The target was an anti-sigma factor antagonist from Streptomyces. The site addressed by the 77-residue minibinder was a mostly helical surface, in which aliphatic side chains lay among serines, glutamines and several charged residues. All structures described here, and every gain, loss or lack of change in binding, were computed rather than measured.

Target sequence: MTPIHDADRPARRLRAEQRTAAGIRVVSLHGEIDHNAKDLLRKALGPYDARPAHIVADLGGVTFLDSSGISVFIAAHQQIADAGGWLRIAAPQEAVREVLRLVTVDSVIACYPTLEQALSG

Starting binder sequence: MEELFREAWRLMLEGKDPEAFGRVIERLMREGDESEAYAILQFLDIAADASRNPEIREIAERKYREYKELVRRRRRR

Co-folded model of the target and the binder:
């Protein structure tokens, strides 16, 4: 049997889609958020430096999150808040939710179990 | 421990007092048990990358390496 290298599967690469719902920018993320995803994640969450931004990062499709990804969320949170906006995290899967809780990121960035709850916040 | 973690977050995010940050990290490393070790390492890695203060980033990077070695020594064989 020929081994399949997990890193070569396209479904693991981070993908981002965004839309606006009631003045809130919803960034829907899919795949793994690791060191390789940092640039794409930064682009998906930005820009936030000129106008107040209301952003919900929908993690419903995110299967992995490590410190590299959390660093990007923390930096984005600070920049968005500096401009008078806010960043919320929505719908993390169980494993990702555990990571956020373990490092107490959920005490810094508001985390919601569902996208609907994050939008009504 | 959760209170100490929140203080570490506050100091890292404010970015104004590297010495206080260092003292809180030293206390986290002393008081954290094996169940908290991974969380402390993850926080240090985050702080080394996300902190606005280069002195805090350097402290976090150095403490990450120190604590990782300490945790490695404490693991069962």
């Amino acid at each position: 049997m020929t081994p399949i290298h997990d890193a070569d599967r396209p479904a693991r690469r981070l993908r981002a889609e965004q839309r606006t719902a009631a003045g809130i920018r919803v960034v829907s993320l899919h795949g793994e958020i690791d060191h390789n995803a940092k640039d794409l994640l930064r682009k998906a969450l930005g820009p936030y430096d000129a106008r107040p931004a209301h952003i919900v990062a929908d993690l419903g499709g995110v299967t992995f999150l490590d410190s590299s990804g959390i660093s990007v969320f923390i930096a984005a949170h600070q920049q968005i808040a500096d401009a008078g906006g806010w960043l919320r995290i929505a719908a993390p899967q169980e494993a990702v939710r555990e990571v956020l809780r373990l490092v107490t990121v959920d005490s810094v960035i508001a985390c919601y179990p569902t996208l609907e709850q994050a939008l009504s916040g | 421990m959760e209170e100490l973690f929140r203080e570490a977050w506050r100091l890292m995010l404010e970015g104004k007092d590297p010495e206080a940050f260092g003292r809180v990290i030293e206390r986290l490393m002393r008081e954290g048990d094996e169940s908290e070790a991974y969380a402390i390492l993850q926080f240090l890695d985050i702080a080394a990358d996300a902190s606005r203060n280069p002195e805090i980033r350097e402290i976090a990077e150095r403490k990450y390496r120190e604590y990782k070695e300490l945790v490695r020594r404490r693991r069962r064989r």

On binder helix 1, W9 lay against target I74, V105 and V108 and hydrogen-bonded to T104 and the V103 backbone, while binder L13 met target Q78 and V108. Helix 3 ran from target L102 and V103 past S67, I70, S71 and I74, and the loop residue R52 reached target D82. Each step was made on the best design so far, termed the reference, which was initially the starting binder.

## Step 1: F5I, R6F, L13Q, I46Y

Taken together, F5I, R6F, L13Q and I46Y were predicted to bind the target far less tightly than the reference. Binder L13 had rested on target Q78 and V108, and I46 on target S67 and I70, whereas F5 and R6 were peripheral. The variant could not be placed reliably, so no single substitution could be blamed.

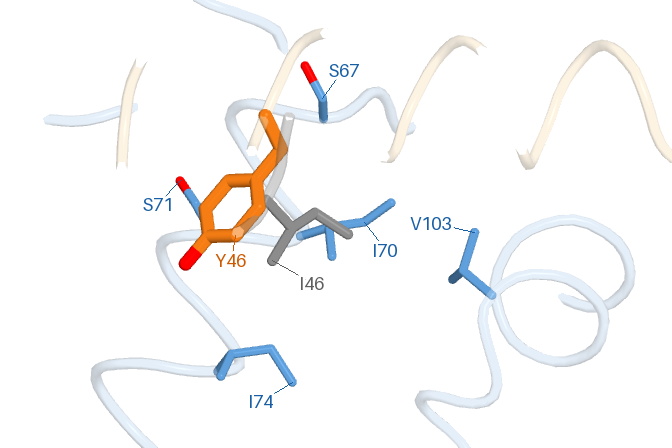
Binder substitution I46Y, with the old side chain in gray, the new one in orange, and target S67, I70, S71, I74 and V103 in blue. In every panel, a dashed line is a polar contact in that particular model; a bond that most other predictions lack is treated as absent in the text.

## Step 2: Y38F, A39I, I46Y, A50M

With Y38F, A39I, I46Y and A50M, modelled engagement faded sharply. Binder A39 had faced target L102, and A50 target S71 and I74. Enlarging both alanines along with I46 may have crowded the face of helix 3, although no dependable complex emerged to confirm this.

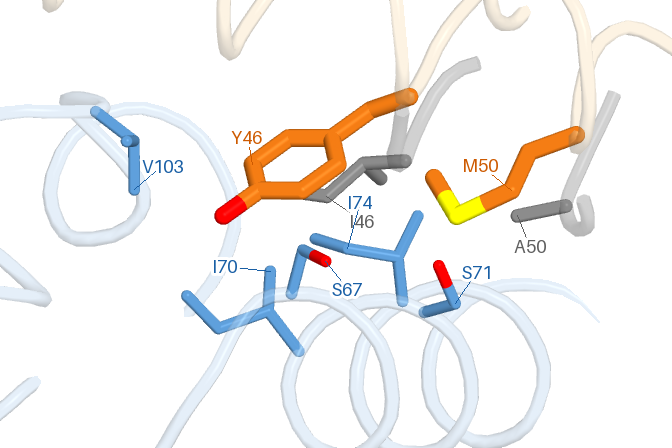
Binder substitutions I46Y and A50M beside target S67, I70, S71, I74 and V103.

## Step 3: D45E

Carrying D45E, the binder was predicted to bind like the reference. Glutamate, one methylene longer than aspartate, preserved both the hydrogen bond and the packing with target S67. The extra reach apparently offered nothing, and D45 was retained.

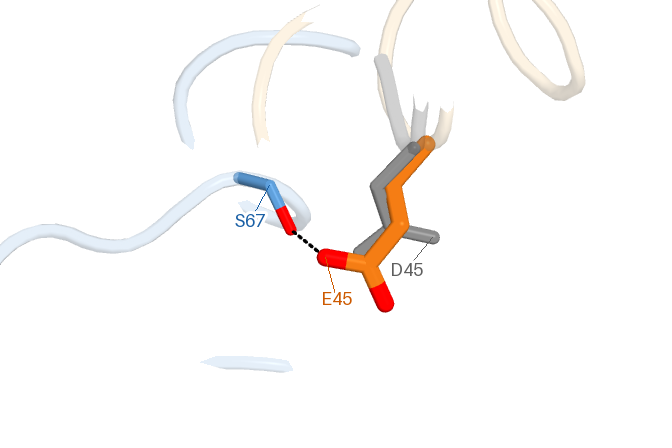
Binder substitution D45E beside target S67.

## Step 4: F43L

The F43L variant was expected to bind less avidly than the reference. Both side chains only grazed target V103, and binder W9 gained contact with that valine. The contacts did not explain the decline, and phenylalanine stayed.

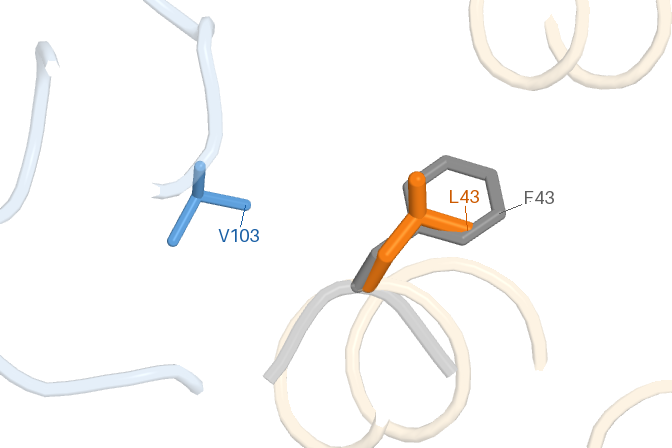
Binder substitution F43L near target V103.

## Step 5: R6W, L13R, Y38F, A50G

As a set, R6W, L13R, Y38F and A50G gave much looser predicted binding, and no trustworthy bound arrangement was found. L13R put a charge where leucine had covered target V108, while A50G removed the methyl group facing target S71 and I74 and may have destabilized the helix. Either could have contributed.

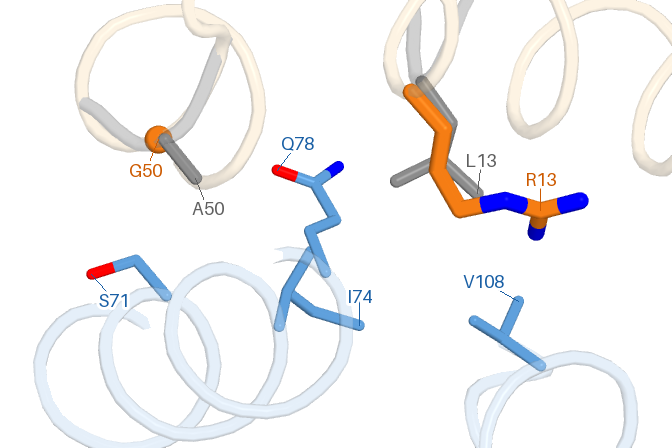
Binder substitutions L13R and A50G with target S71, I74, Q78 and V108.

## Step 6: Y38E, A39M, Q42H, I46V

With Y38E, A39M, Q42H and I46V, computed engagement fell steeply. Binder H42 still met target V103, V46 still met target S67 and I70, and W9 gained packing on V103. The visible loss was at target L102, which E38 no longer touched consistently and M39 only brushed. Poorer coverage of this hydrophobic residue was one possible cause.

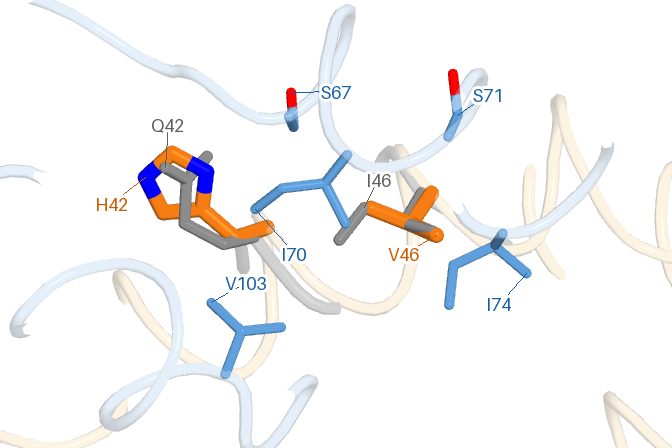
Binder substitutions I46V and Q42H with target S67, I70, S71, I74 and V103.

## Step 7: R52E

Carrying R52E, the binder was predicted to bind worse than the reference. Arginine had lain along target Q78 and formed a salt bridge with D82. Glutamate lost both interactions and set a negative charge near that aspartate, suggesting that charge complementarity mattered at this edge of the site.

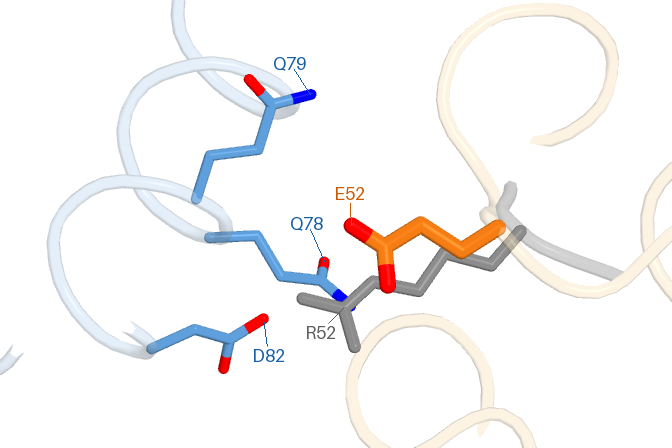
Binder substitution R52E beside target Q78, Q79 and D82.

## Step 8: L13M, F43I, D49E, R52W

The variant with L13M, F43I, D49E and R52W was expected to bind far less avidly. Binder M13 kept the packing of leucine but lost the backbone hydrogen bond to target Q78. E49 kept the salt bridge to target K38 but released S71, and W52 found no lasting partner. Binder A50 also withdrew from target S71 and I74. These scattered losses probably outweighed a new contact between W9 and target V103.

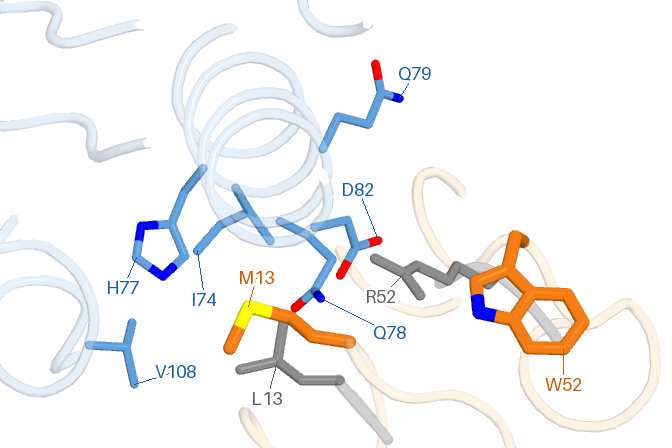
Binder substitutions L13M and R52W with target I74, Q78, D82 and V108.

## Step 9: F5L

Taken alone, F5L was predicted to tighten binding. Phenylalanine had merely skimmed target V103 and T104, whereas leucine settled against V103. The smaller, branched side chain presumably fitted the valine better than the flat ring had. This variant became the reference.

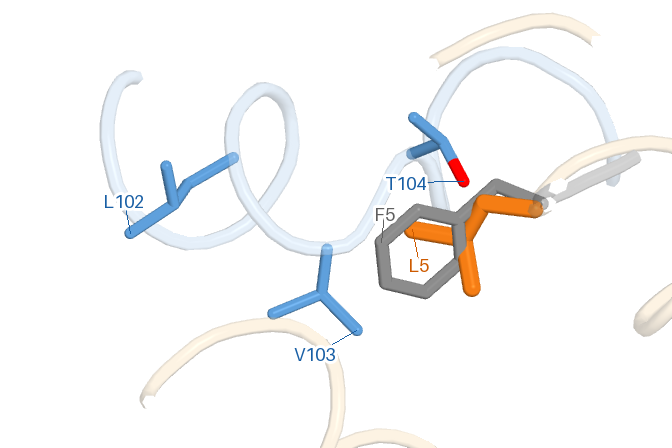
Binder substitution F5L beside target L102, V103 and T104.

## Step 10: D45A

The modelled engagement of the D45A variant remained about level with that of the new reference. Alanine gave up the hydrogen bond and packing with target S67, leaving only glancing contact with S67 and S71. Together with D45E, this implied that the hydrogen bond contributed little net benefit. The substitution was not adopted.

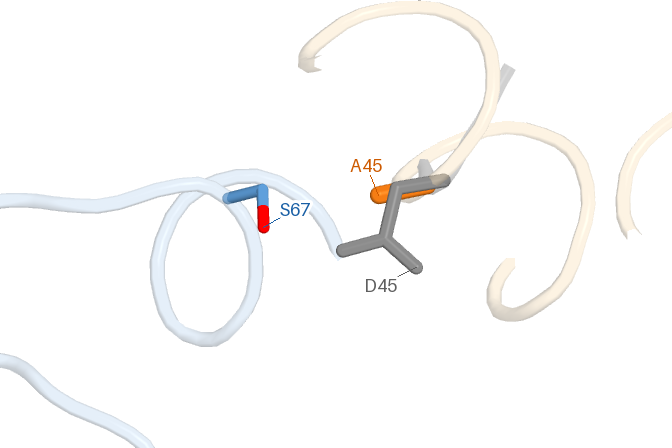
Binder substitution D45A beside target S67.

## Step 11: M12W

Carrying M12W, the binder was predicted to bind much like the reference. Methionine had scarcely reached target I74, while tryptophan lay against I74 and Q78, and binder R6 newly engaged target T104, D106 and S107. However, W9 lost its packing on target V105, as did Q42 on target V103. The gains and losses may have cancelled, and M12 was kept.

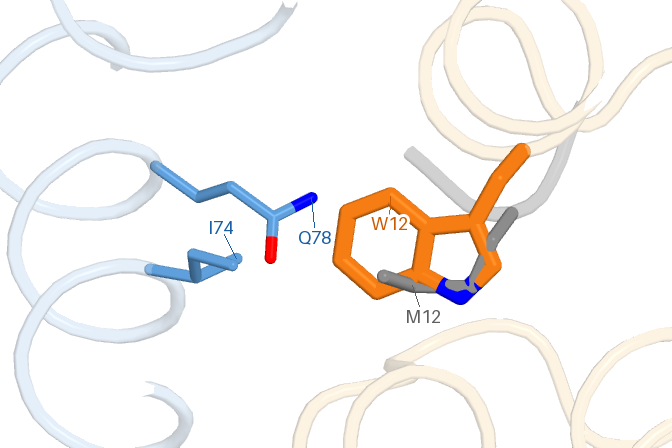
Binder substitution M12W beside target I74 and Q78.

## Step 12: I46Y

The I46Y variant was expected to bind far less avidly than the reference. Isoleucine had fitted against target S67 and I70, but tyrosine yielded no reliable complex, probably because its ring was too large for the space between the helices. This substitution could therefore have sufficed for the losses in steps 1 and 2, although its companions were not thereby cleared.

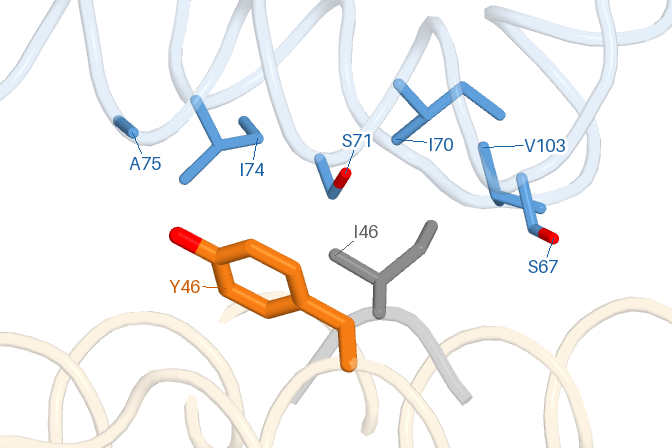
Binder substitution I46Y among target S67, I70, S71, I74, A75 and V103.

## Step 13: M12V, Y38V, Q42N, I46L

In combination, M12V, Y38V, Q42N and I46L greatly loosened predicted binding. Binder L46 added contacts with target S71 and V103, and N42 stayed on V103, but V12 fell out of reach and V38 lost the packing that tyrosine made on target L102 in this reference. Elsewhere, L5 left target V103, D45 stopped packing on target S67, and W9 exchanged its hydrogen bond to target T104 for simple packing. Extra contact at one position evidently did not compensate.

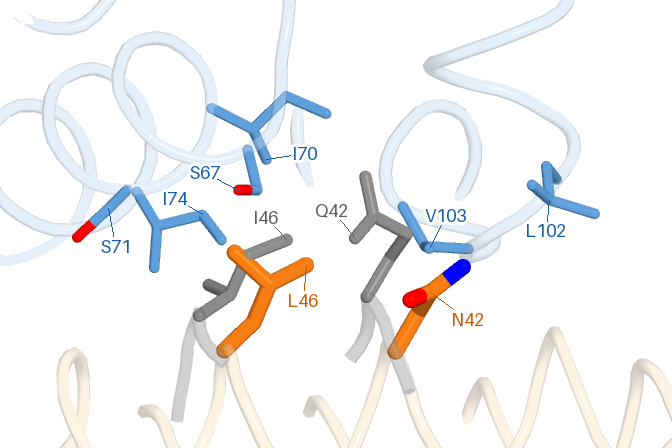
Binder substitutions I46L and Q42N with target S67, I70, S71, L102 and V103.

## Step 14: L13Y, D45T, A50L, R52Y

With L13Y, D45T, A50L and R52Y, computed engagement weakened greatly. Binder L50 extended to target A75, and Q42 formed hydrogen bonds to target S67 as T45 drew away from it. Against this, Y13 lost target V108 and the backbone hydrogen bond to Q78, and Y52 lacked the salt bridge to target D82. Binder W9 and D49 also lost some packing. The weakened hold around Q78 and D82 recalled step 8, though the cause was not isolated.

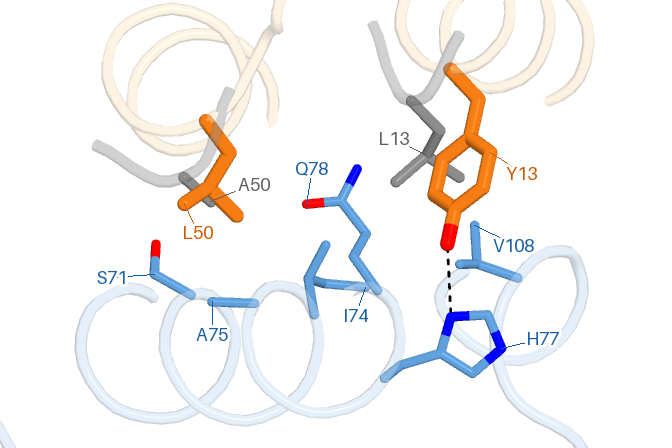
Binder substitutions A50L and L13Y with target S71, I74, A75, Q78 and V108.

## Step 15: L5M, Y38Q, Q42H, D49N

Carrying L5M, Y38Q, Q42H and D49N, the binder was predicted to bind far worse. Neutral N49 lost the salt bridge to target K38 and the hydrogen bond to S71. Binder M5 only brushed target V103, and Q38 left target L102, although H42 remained on V103. Both polar and hydrophobic losses may have contributed.

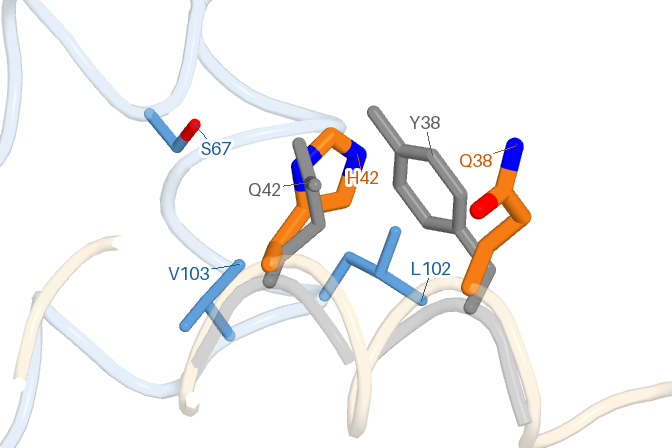
Binder substitutions Q42H and Y38Q with target S67, L102 and V103.

## Step 16: E2R, Y38F, Q42T, A47T

The variant with E2R, Y38F, Q42T and A47T was expected to bind more avidly than the reference. Whereas binder E2 had hardly reached target T104, R2 lay against it, formed a salt bridge with D106 and hydrogen-bonded to the backbone of target R101, despite the like charge nearby. F38, lacking the tyrosine hydroxyl, covered target V99 as well as L102. T42 touched target S67 in addition to V103, and T47 made no persistent contact. The gain plausibly came from this broader interface, but could not be assigned to one substitution. All four were carried into the new reference.

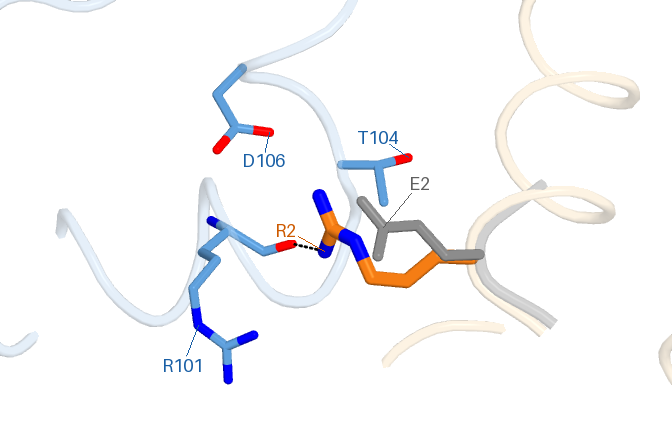
Binder substitution E2R beside target R101, T104 and D106.

## Step 17: R2Y, R6F, M12L, L13R

Taken together, R2Y, R6F, M12L and L13R made predicted binding much weaker. Binder Y2 kept contact with target T104 but forfeited the polar links to R101 and D106. R13 lost the packing on target Q78 and V108 and the backbone hydrogen bond, while F6 added contact with target T104 and L12 remained marginal. Aromatic packing seemed a poor exchange for the interactions lost at both ends of helix 1.

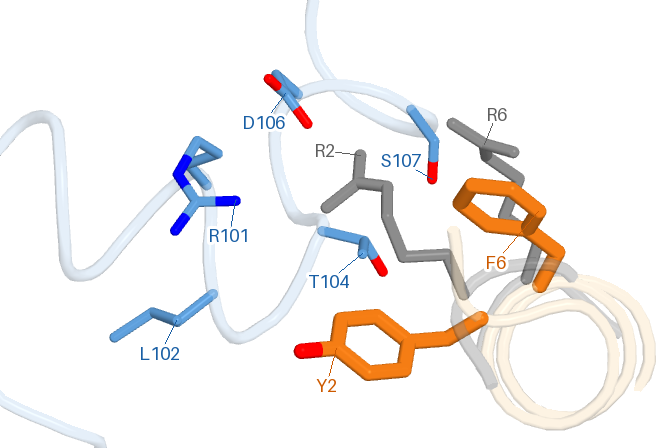
Binder substitutions R2Y and R6F with target R101, T104, D106 and S107.

## Step 18: I46K

The modelled engagement of the I46K variant dropped sharply. Isoleucine had sat against target S67, I70 and S71, and with lysine the binder could no longer be positioned with confidence. Burying a long, charged side chain against this uncharged surface was probably costly.

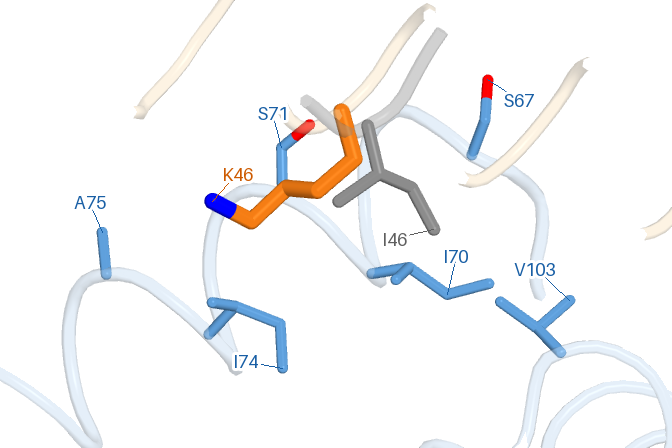
Binder substitution I46K among target S67, I70, S71, I74, A75 and V103.

## Step 19: I46V

Carrying I46V, the binder was predicted to bind like the reference, which was left unchanged. Valine preserved the packing on target S67, I70 and S71, although binder W9 lost target V105 and traded its hydrogen bond to T104 for packing. A smaller beta-branched residue thus appeared adequate, suggesting that the loss in step 6 depended on the other substitutions made there.

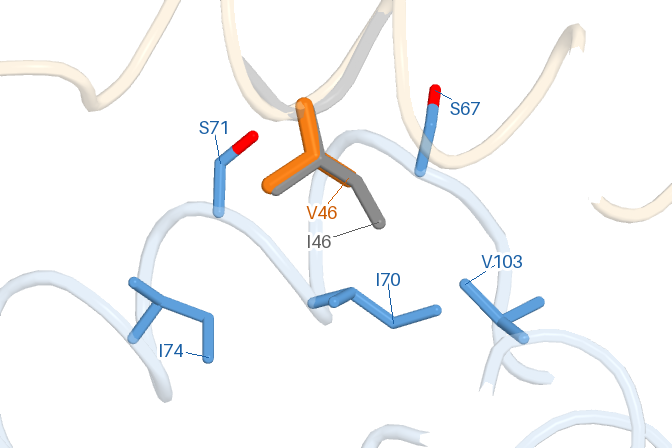
Binder substitution I46V among target S67, I70, S71, I74 and V103.

## The resulting design and the preferences of the site

The best design was that of step 16. It carried E2R, F5L, Y38F, Q42T and A47T, and was predicted to bind better than the starting binder, with a confidently modelled interface.

Final binder sequence: MRELLREAWRLMLEGKDPEAFGRVIERLMREGDESEAFAILTFLDITADASRNPEIREIAERKYREYKELVRRRRRR

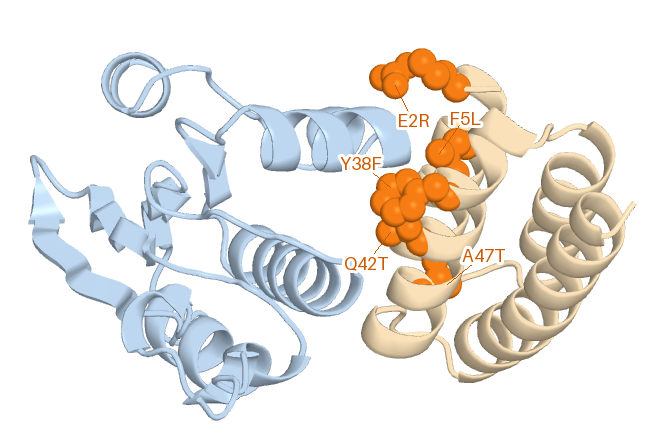
The whole final complex, with the target in pale blue, the binder in pale orange and the side chains that differ from the start as orange spheres.

The predictions favored a closely fitted hydrophobic centre. Single substitutions supported isoleucine or valine at binder position 46, facing target S67, I70 and S71, and leucine at position 5, against target V103. They also favored phenylalanine over leucine at position 43, for reasons the contacts left open. Binder W9 made extensive contacts but was never varied. Support for L13, a small A50, an aromatic residue at position 38 over target L102, and T42 came only from combined substitutions.

Around this centre, the predictions favored complementary charges: binder R52 opposite target D82 and, less directly, D49 opposite target K38 and R2 opposite target D106. Binder position 45 tolerated glutamate or alanine, and position 12 tryptophan, without benefit. The clearest things to avoid were a bulky aromatic or a charged side chain at position 46 and an acidic residue at position 52.